Designing a minibinder against a flavodoxin domain-containing protein

The target is a flavodoxin domain-containing protein from Evtepia sp., possibly a single domain of it.

Target sequence: MNALIVYGSCYGTSQRYAQALSQKTGIPARPFRQVGSLDGVDTLVYIGGLYAGTVMGLKQTLGKLPKEKHPRFLLATVGLGDPAREETVQTIRASLAKQVPEALQKSAVYFHLRGGIDYKVLRPKHKLMMAMFIRFLKKKPRETMDPDTRTMVDTYGGAVDFVDLESLAPLIAQLT

Starting binder sequence: GDDEDKALLRAAKLLALAILFVVKNDDDDDDDDDDDDNDSAKEFAKELLSAAKSAGKNGSKKVRKIYLLINFFVVQ

Structure prediction before any mutation:
């Protein structure tokens, strides 16, 4: 098995998962910007952070696949939403259907990992966007807020780390 | 009610326009690391604006879609 882990991470959470997976499986991990060619890769594991409905670096990485040969494709998303919630997973999966080429979707295996946020380290653009989002989310009565909205509102301005490396177990099982 | 839903939809339209303004100003920056970030944010804002502008449809479903989109925005 010639496998490669590729990751897309803006604030390091997806990188933490990718590095832990690499340590547990022995598969090399590379940030997406350092991947030049996917020739000879028969198993591609992508771990990427969700941003604005897309997976960081995924489009660029999949654009490097040989036209005639598709590797086994495993995709893990990292987001603040709780993947135990069916609605959260369904929303993520609907977005992935727009990003993953149809030829890969038939055999793709998806995993949904939970990340975090630390407002102290956000770039000014992201701080501003989050401030606008939180102001909007708070316009709805609290009793009507879903759990993911409540998490975003309750954690605003601080730091939360929902990373759970044990959640890699199903992905490790696919690779061993 | 319906009036609350319409007010939230108007607020969502303003939010989408504010995101487009923020992304437009950032595109003038020389920082190449944000190129895909800004493209994703532009598409998100367009989807948000489309959901906010739908007239004559169930306002509660449109508001729910907007909340789902926003919850999906968070960076990692």
């Amino acid at each position: 098995m010639n496998a490669l882990i590729v990751y897309g991470s803006c604030y390091g959470t997806s990188q933490r998962y990718a590095q832990a997976l690499s340590q547990k499986t022995g598969i090399p991990a590379r940030p997406f910007r350092q991947v030049g060619s996917l020739d000879g890769v028969d198993t591609l594991v992508y771990i990427g952070g969700l941003y604005a409905g897309t997976v960081m670096g995924l489009k660029q990485t999949l654009g490097k696949l040989p036209k005639e040969k598709h590797p086994r494709f495993l995709l893990a998303t990292v987001g603040l939403g709780d993947p135990a919630r069916e609605e959260t997973v369904q929303t993520i999966r609907a977005s992935l259907a727009k990003q993953v080429p149809e030829a890969l979707q038939k055999s793709a295996v998806y995993f949904h990992l939970r990340g975090g946020i630390d407002y102290k380290v956000l770039r000014p653009k992201h701080k501003l966007m989050m401030a606008m989002f939180i102001r909007f989310l708070k316009k709805k009565p609290r009793e009507t807020m879903d759990p993911d909205t409540r998490t975003m509102v309750d954690t605003y301005g601080g730091a939360v780390d929902f990373v759970d490396l044990e959640s890699l177990a199903p992905l490790i099982a696919q690779l061993t | 009610g319906d009036d609350e839903d319409k007010a939230l939809l108007r607020a969502a339209k303003l939010l989408a326009l504010a995101i487009l303004f923020v992304v437009k100003n950032d595109d003038d920056d020389d920082d190449d690391d944000d190129d895909d970030d800004n493209d994703s944010a532009k598409e998100f804002a367009k989807e948000l604006l489309s959901a906010a502008k739908s007239a004559g449809k169930n306002g509660s479903k449109k508001v729910r879609k907007i909340y789902l989109l926003i919850n999906f925005f968070v960076v990692q």

All structures and binding effects here are predicted by computation, not measured in a laboratory.

1. The first step changes the binder's alanine 11 to aspartate, phenylalanine 72 to glutamine and valine 75 to proline. Ala11, in helix 1, touches target Phe136 and Lys139; Phe72, in helix 3, touches target Thr91 and Ile92; Val75, in the tail, meets target Tyr11, Tyr51 and His126. Predicted binding improves greatly, and this design becomes the reference. Asp11 adds a salt bridge to Lys139, Gln72 hydrogen-bonds to target Ser95 and the Thr91 backbone, and Pro75 keeps valine's partners. The new polar bonds may explain the gain, though no substitution is tested alone.

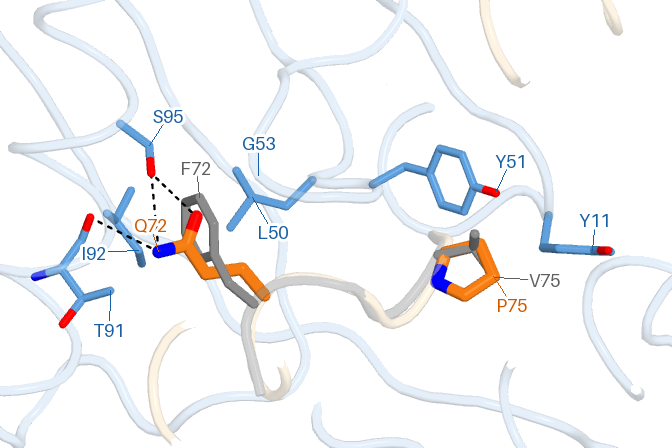
Phenylalanine 72 to glutamine and valine 75 to proline near target Tyr11, Tyr51, Thr91 and Ser95, with old side chains gray, new ones orange and target residues blue. Each close-up shows one of several predicted models, with close polar atoms joined by dashes; the text follows the consensus of the predictions, so the two can differ.

2. Next come serine 40 to alanine, alanine 41 to phenylalanine and leucine 68 to arginine. In helix 2, Ser40 rests on target Tyr51 and Thr54, while Ala41 grazes that tyrosine; Leu68, in helix 3, touches target Glu87. In terms of predicted binding, this is a step backward. Phe41 gains packing on target Tyr51, His126 and Met129, but Arg68 loses Glu87 and helix 1 sheds contacts, perhaps outweighing that gain.

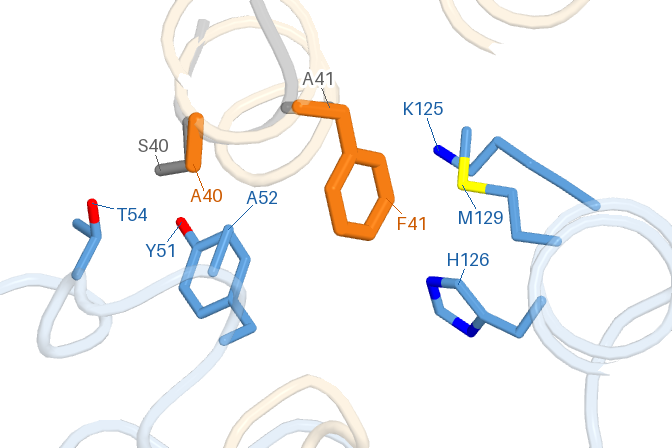
Alanine 41 to phenylalanine and serine 40 to alanine, with target Tyr51, Thr54, His126 and Met129.

3. This step changes leucine 8 to phenylalanine, valine 23 to phenylalanine and phenylalanine 44 to arginine. In helix 1, Leu8 touches target Phe136, Lys139 and Lys140, and Val23 skims target Met129. Phe44, in helix 2, covers target Ala52 and Phe133. Predicted affinity goes down. Phe8 loses Lys139, Phe23 packs on Met129, and Arg44 hydrogen-bonds to target Ser95 and the Ala52 backbone but leaves Phe133. Those bonds may not repay the lost aromatic packing.

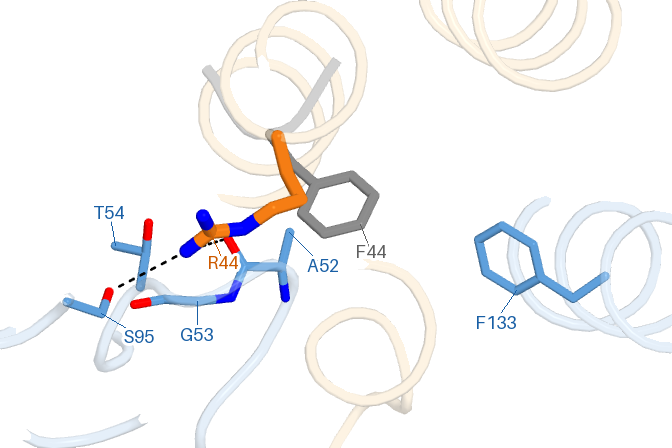
Phenylalanine 44 to arginine, with target Ala52, Ser95 and Phe133.

4. Suppose the binder undergoes serine 40 to asparagine, phenylalanine 44 to tyrosine and leucine 68 to methionine, at positions touching target Tyr51, Phe133 and Glu87, respectively. The complex is then expected to form far less readily. Asn40 hydrogen-bonds to target Thr54, but Tyr44 and Met68 make only glancing contact. Both replacements for Phe44 lose Phe133, suggesting that this spot prefers a wholly nonpolar ring.

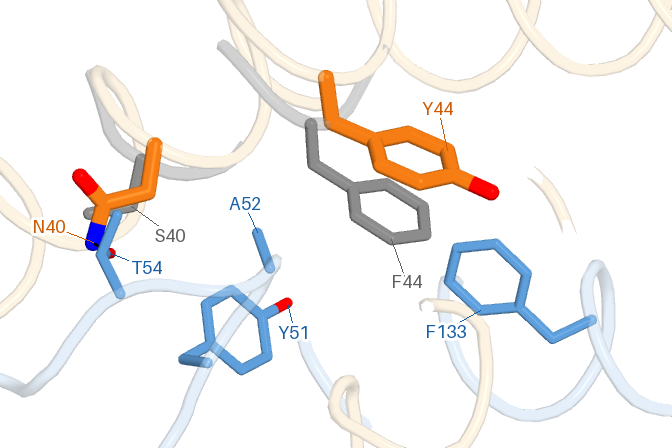
Serine 40 to asparagine and phenylalanine 44 to tyrosine, with target Tyr51, Ala52, Thr54 and Phe133.

5. The substitutions are leucine 15 to phenylalanine, glutamine 72 to tryptophan and glutamine 76 to aspartate. Leu15, in helix 1, sits on target Met132, Phe133 and Phe136. Gln72 bonds to target Thr91 and Ser95, and the terminal Gln76 to the target loop from Ser9 to Thr13. The computed verdict is much worse binding. No reliable bound arrangement emerges, so contacts cannot explain the result; crowding by the larger rings is only a possibility.

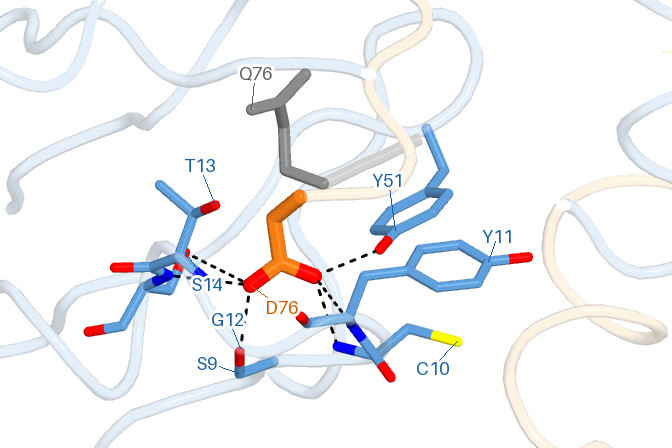
Glutamine 76 to aspartate, with target residues Ser9 through Ser14 and Tyr51.

6. Helix 3 receives leucine 68 to phenylalanine, isoleucine 70 to methionine and phenylalanine 73 to leucine. Leu68 touches target Glu87, Ile70 meets target Phe133, Phe136, Leu137 and Met152, and Phe73 contacts target Tyr51, Ala52, Met129 and Phe133. This variant's predicted engagement fades sharply. Met70 and Leu73 only brush the target around Ala52, while Phe68 moves to target Leu137, Lys140 and Thr149. The helix appears to reorient, giving up its hydrophobic fit.

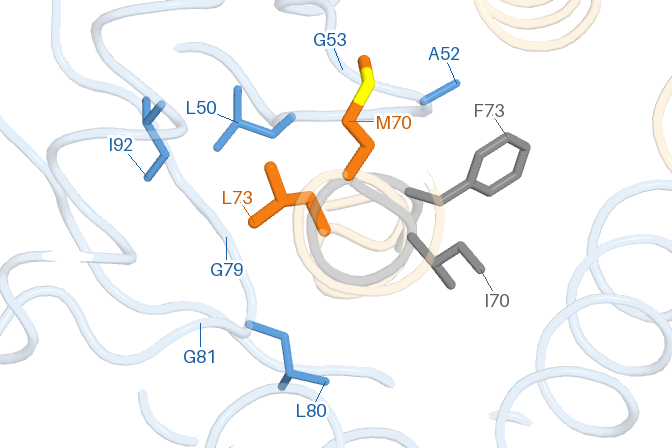
Phenylalanine 73 to leucine and isoleucine 70 to methionine, with target Leu50, Ala52, Gly53 and Leu80.

7. Now take leucine 15 to glutamine, aspartate 26 to proline and aspartate 37 to glycine. Leu15 covers the target's patch around Phe133. Asp26 in helix 1 and Asp37 in helix 2 both pair with target Lys125, and Asp37 also hydrogen-bonds to target Tyr51 and His126. The prediction is a large regression from the reference. Gln15 bonds to the target's Met132 backbone but loses Phe133, and both salt bridges disappear. Proline and glycine also tend to weaken helices, which may add to the cost.

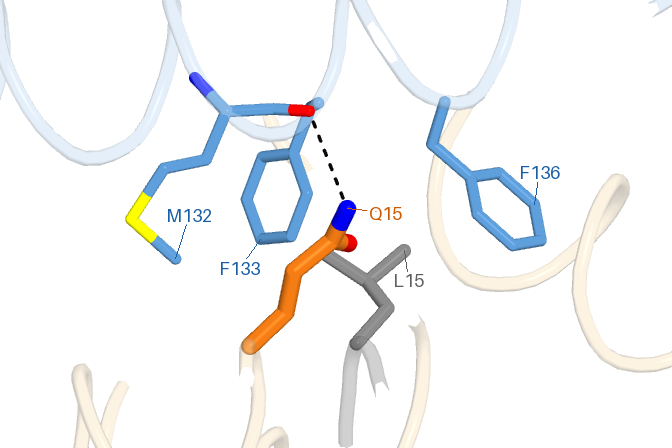
Leucine 15 to glutamine, with target Met132, Phe133 and Phe136.

8. This step combines aspartate 11 to threonine, aspartate 34 to glutamate and isoleucine 66 to arginine. Asp11 pairs with target Lys139, the loop residue Asp34 with target Lys125, and Ile66 in helix 3 lies against target Phe136. For predicted binding, this is a long step backward. Thr11 keeps its packing but cannot form the salt bridge, Glu34 hardly reaches the target, and Arg66 finds no lasting partner. Both charge pairing and hydrophobic cover probably suffer.

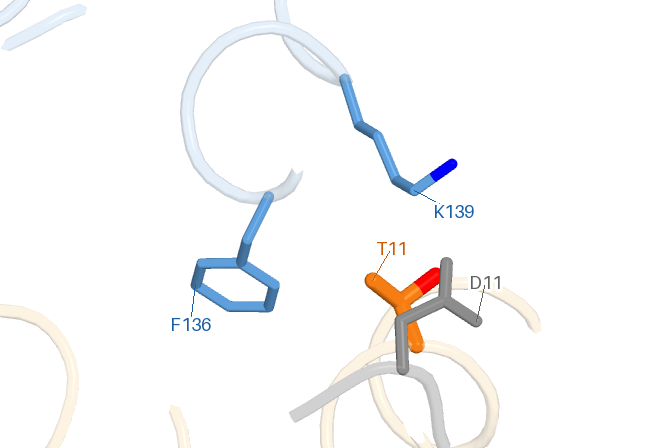
Aspartate 11 to threonine, with target Phe136 and Lys139.

9. The binder takes leucine 8 to tyrosine, aspartate 33 to tryptophan and aspartate 36 to glutamine. Leu8 lies by target Phe136 and Lys139, Asp33 in the loop pairs with target Arg33, and Asp36 in helix 2 bonds to target Gln60. Computed affinity drops. Tyr8 loses Lys139, Trp33 packs on target Cys10 and Met56, and Gln36 bonds to target Thr54 and nearby backbone. These contacts may not offset the lost salt bridge and the loosened packing of binder Ser40 and Phe44.

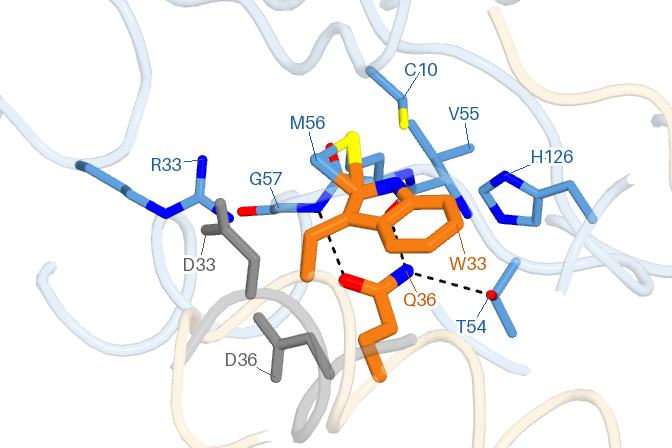
Aspartate 33 to tryptophan and aspartate 36 to glutamine, with target Cys10, Arg33, Thr54 and Met56.

10. Consider valine 22 to alanine, leucine 68 to alanine and valine 74 to alanine. Val22, in helix 1, touches target Lys125, Leu128 and Met129; Leu68 touches target Glu87; Val74, in the tail, nestles among target Leu80, Ile117, Met130 and Met152. The complex is predicted to form less readily. Ala22 makes only faint contact, Ala68 shifts to target Thr91, and Ala74 misses both methionines. Less buried nonpolar surface is a likely reason.

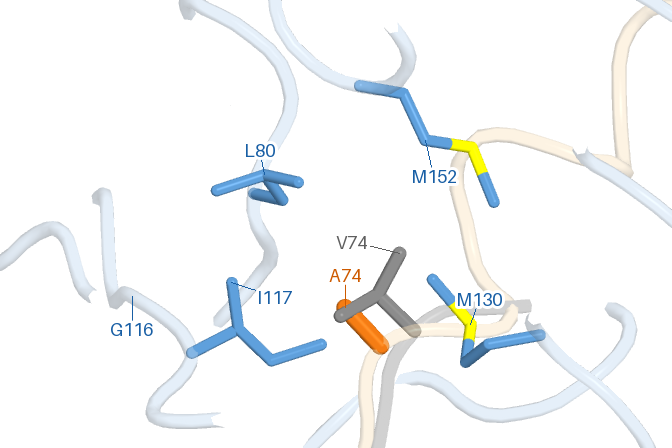
Valine 74 to alanine, with target Leu80, Ile117, Met130 and Met152.

11. The next substitutions are alanine 18 to glutamate, tyrosine 67 to glutamate and valine 74 to proline. Ala18, in helix 1, touches target Met132; Tyr67, in helix 3, lies along target Phe136, Leu137, Lys140 and Thr149; Val74 occupies the target's Leu80 pocket. The predicted verdict is improved binding, and this design becomes the reference. Glu67 forms a salt bridge with Lys140 and hydrogen-bonds to Thr149 and the target's Asp146 backbone, while binder Arg64 gains a salt bridge to Asp146. Glu18 keeps Met132, and Pro74 retains both pocket methionines. The polar network plausibly helps, though its share is not isolated.

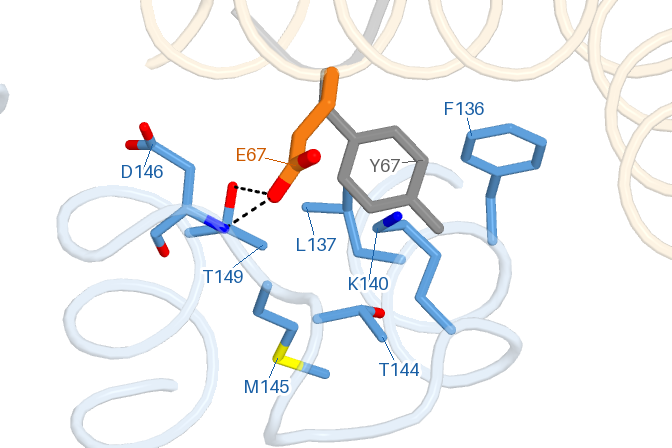
Tyrosine 67 to glutamate, with target Phe136, Lys140, Asp146 and Thr149.

12. This step makes leucine 8 to phenylalanine, aspartate 32 to glutamate and leucine 68 to arginine. Leu8 touches target Phe136 and Lys139, Asp32 in the loop has no regular partner, and Leu68 touches target Glu87. The variant's predicted engagement holds about steady, so the reference stays. Phe8 trades Lys139 for target Lys140, Glu32 remains free, and Arg68 packs on Glu87 and target Thr91 without a salt bridge. These positions seem to tolerate such exchanges here.

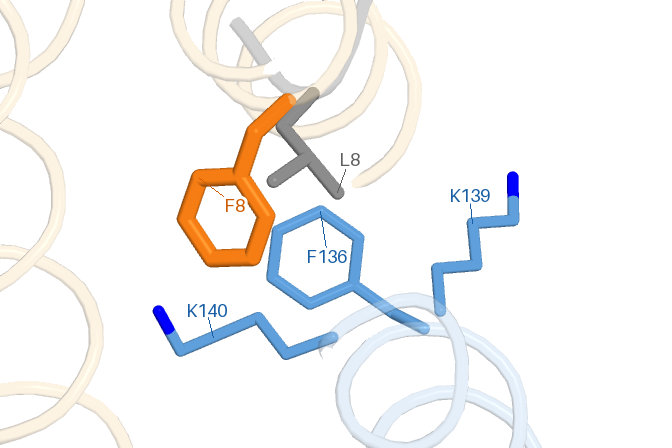
Leucine 8 to phenylalanine, with target Phe136, Lys139 and Lys140.

13. Next are leucine 15 to alanine, aspartate 37 to glutamate and glutamine 76 to glutamate. Leu15 covers target Met132, Phe133 and Phe136; Asp37 links target Tyr51, Lys125 and His126; Gln76 bonds to the target backbone at Tyr11, Thr13, Leu50 and Gly116. The prediction is a regression. Glu76 gains hydrogen bonds along target Ser9 to Ser14, but Ala15 loses both phenylalanines, and Glu37 swaps Lys125 for target Arg123 and loses the Tyr51 bond. Those losses may mask a benefit at the tail.

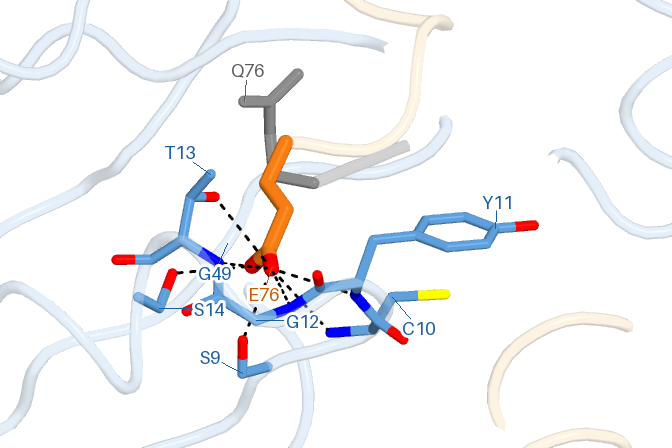
Glutamine 76 to glutamate, with target residues Ser9 through Ser14 and Gly49.

14. This step joins leucine 8 to phenylalanine, alanine 41 to phenylalanine and leucine 68 to arginine. The leucines touch target Phe136 and Glu87, respectively, and Ala41 grazes target Tyr51, Ala52 and Met129. In predicted binding, this is neither a gain nor a loss, and nothing is kept. Phe8 and Arg68 behave as in step 12. Phe41 packs on those three residues and target Lys125, but binder Asp37 loses its bond to target His126, perhaps cancelling the gain.

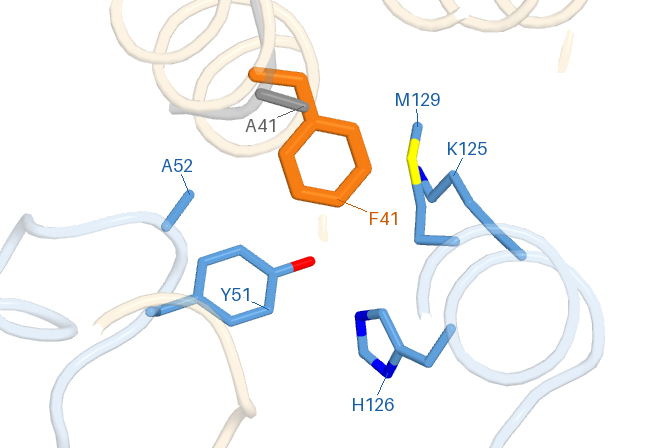
Alanine 41 to phenylalanine, with target Tyr51, Ala52, Lys125 and Met129.

15. The binder now undergoes aspartate 37 to alanine, glutamate 67 to glycine and proline 74 to arginine. Asp37 and Glu67 hold polar networks around target Lys125 and Lys140, respectively, and Pro74 sits in the target's Leu80 pocket. Predicted affinity falls steeply. Arg74 keeps the pocket contacts and bonds to target Thr155, but Ala37 merely touches target Tyr51 and Gly67 loses hold. Dismantling both networks is a likely cause, and a charge in a nonpolar pocket may also cost.

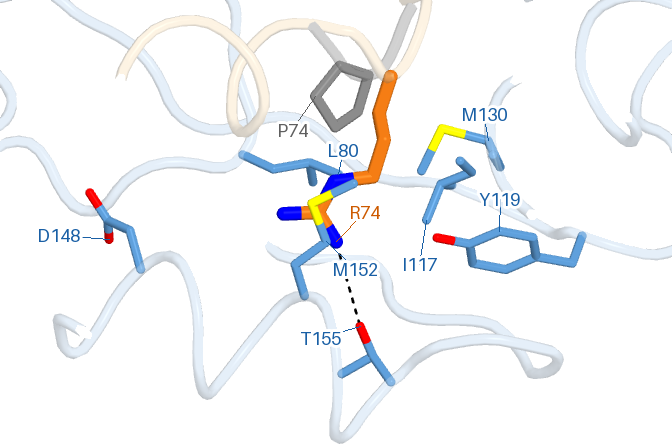
Proline 74 to arginine, with target Leu80, Met130, Met152 and Thr155.

16. Take aspartate 11 to alanine, leucine 15 to isoleucine and leucine 68 to tyrosine. Asp11 pairs with target Lys139, Leu15 covers the target's Phe133 patch, and Leu68 touches target Glu87. The complex is expected to form much less readily. Ile15 keeps leucine's partners and Tyr68 hydrogen-bonds to Glu87, but Ala11 loses the salt bridge and binder Val22 slips off target Leu128 and Met129. Together with step 8, this suggests that the charge at position 11 matters.

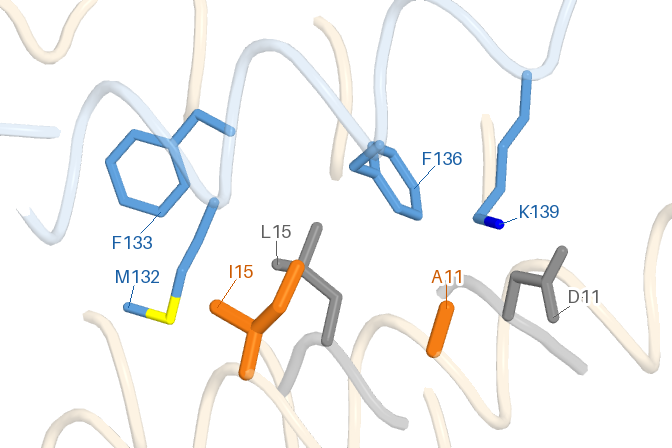
Leucine 15 to isoleucine and aspartate 11 to alanine, with target Met132, Phe133, Phe136 and Lys139.

17. The substitutions are isoleucine 19 to leucine, serine 40 to asparagine and asparagine 71 to glutamine. Ile19, in helix 1, touches target Phe133; Ser40 touches target Tyr51; Asn71, in helix 3, bonds to target Asp146 and Thr149. The computed verdict is roughly steady binding, and the reference stays. Leu19 shifts to target Met129 and Met132, Asn40 adds contact with target Thr54, and Gln71 keeps both bonds. Each preserves its position's chemistry, which probably explains the tolerance.

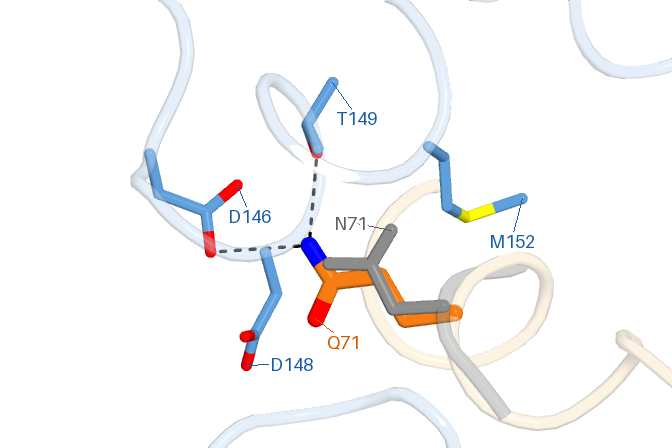
Asparagine 71 to glutamine, with target Asp146, Asp148, Thr149 and Met152.

The best design overall comes from step 11 and also carries the substitutions of step 1. It is predicted to bind far better than the starting design, with a confidently modelled interface.

Final binder sequence: GDDEDKALLRDAKLLALEILFVVKNDDDDDDDDDDDDNDSAKEFAKELLSAAKSAGKNGSKKVRKIELLINQFPPQ

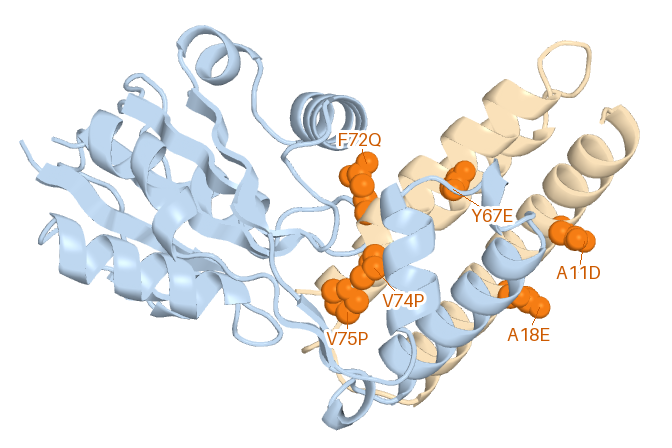
The whole final complex, with the target pale blue, the binder pale orange and side chains that differ from the start as orange spheres.

Because substitutions come in groups, the preferences of single positions are inferences. The predictions favor a hydrophobic core of binder Leu15, Val22, Phe44, Ile66, Ile70 and Phe73 against the target face bearing Met129, Met132, Phe133 and Phe136. Around it, they favor acids at binder positions 11, 26, 37 and 67, facing target Lys139, Lys125 and Lys140, and amides at 71 and 72 for hydrogen bonding. In the binder's tail, they favor compact prolines at 74 and 75, with Gln76 bonded to the target backbone.

Binder positions 8, 32, 41 and 68 accept some larger side chains with little predicted change, and 19, 40 and 71 accept similar ones. The predictions argue against shrinking the core or making it polar, against removing the acids paired with target lysines, and against assuming that added bulk or extra hydrogen bonds will repay either loss.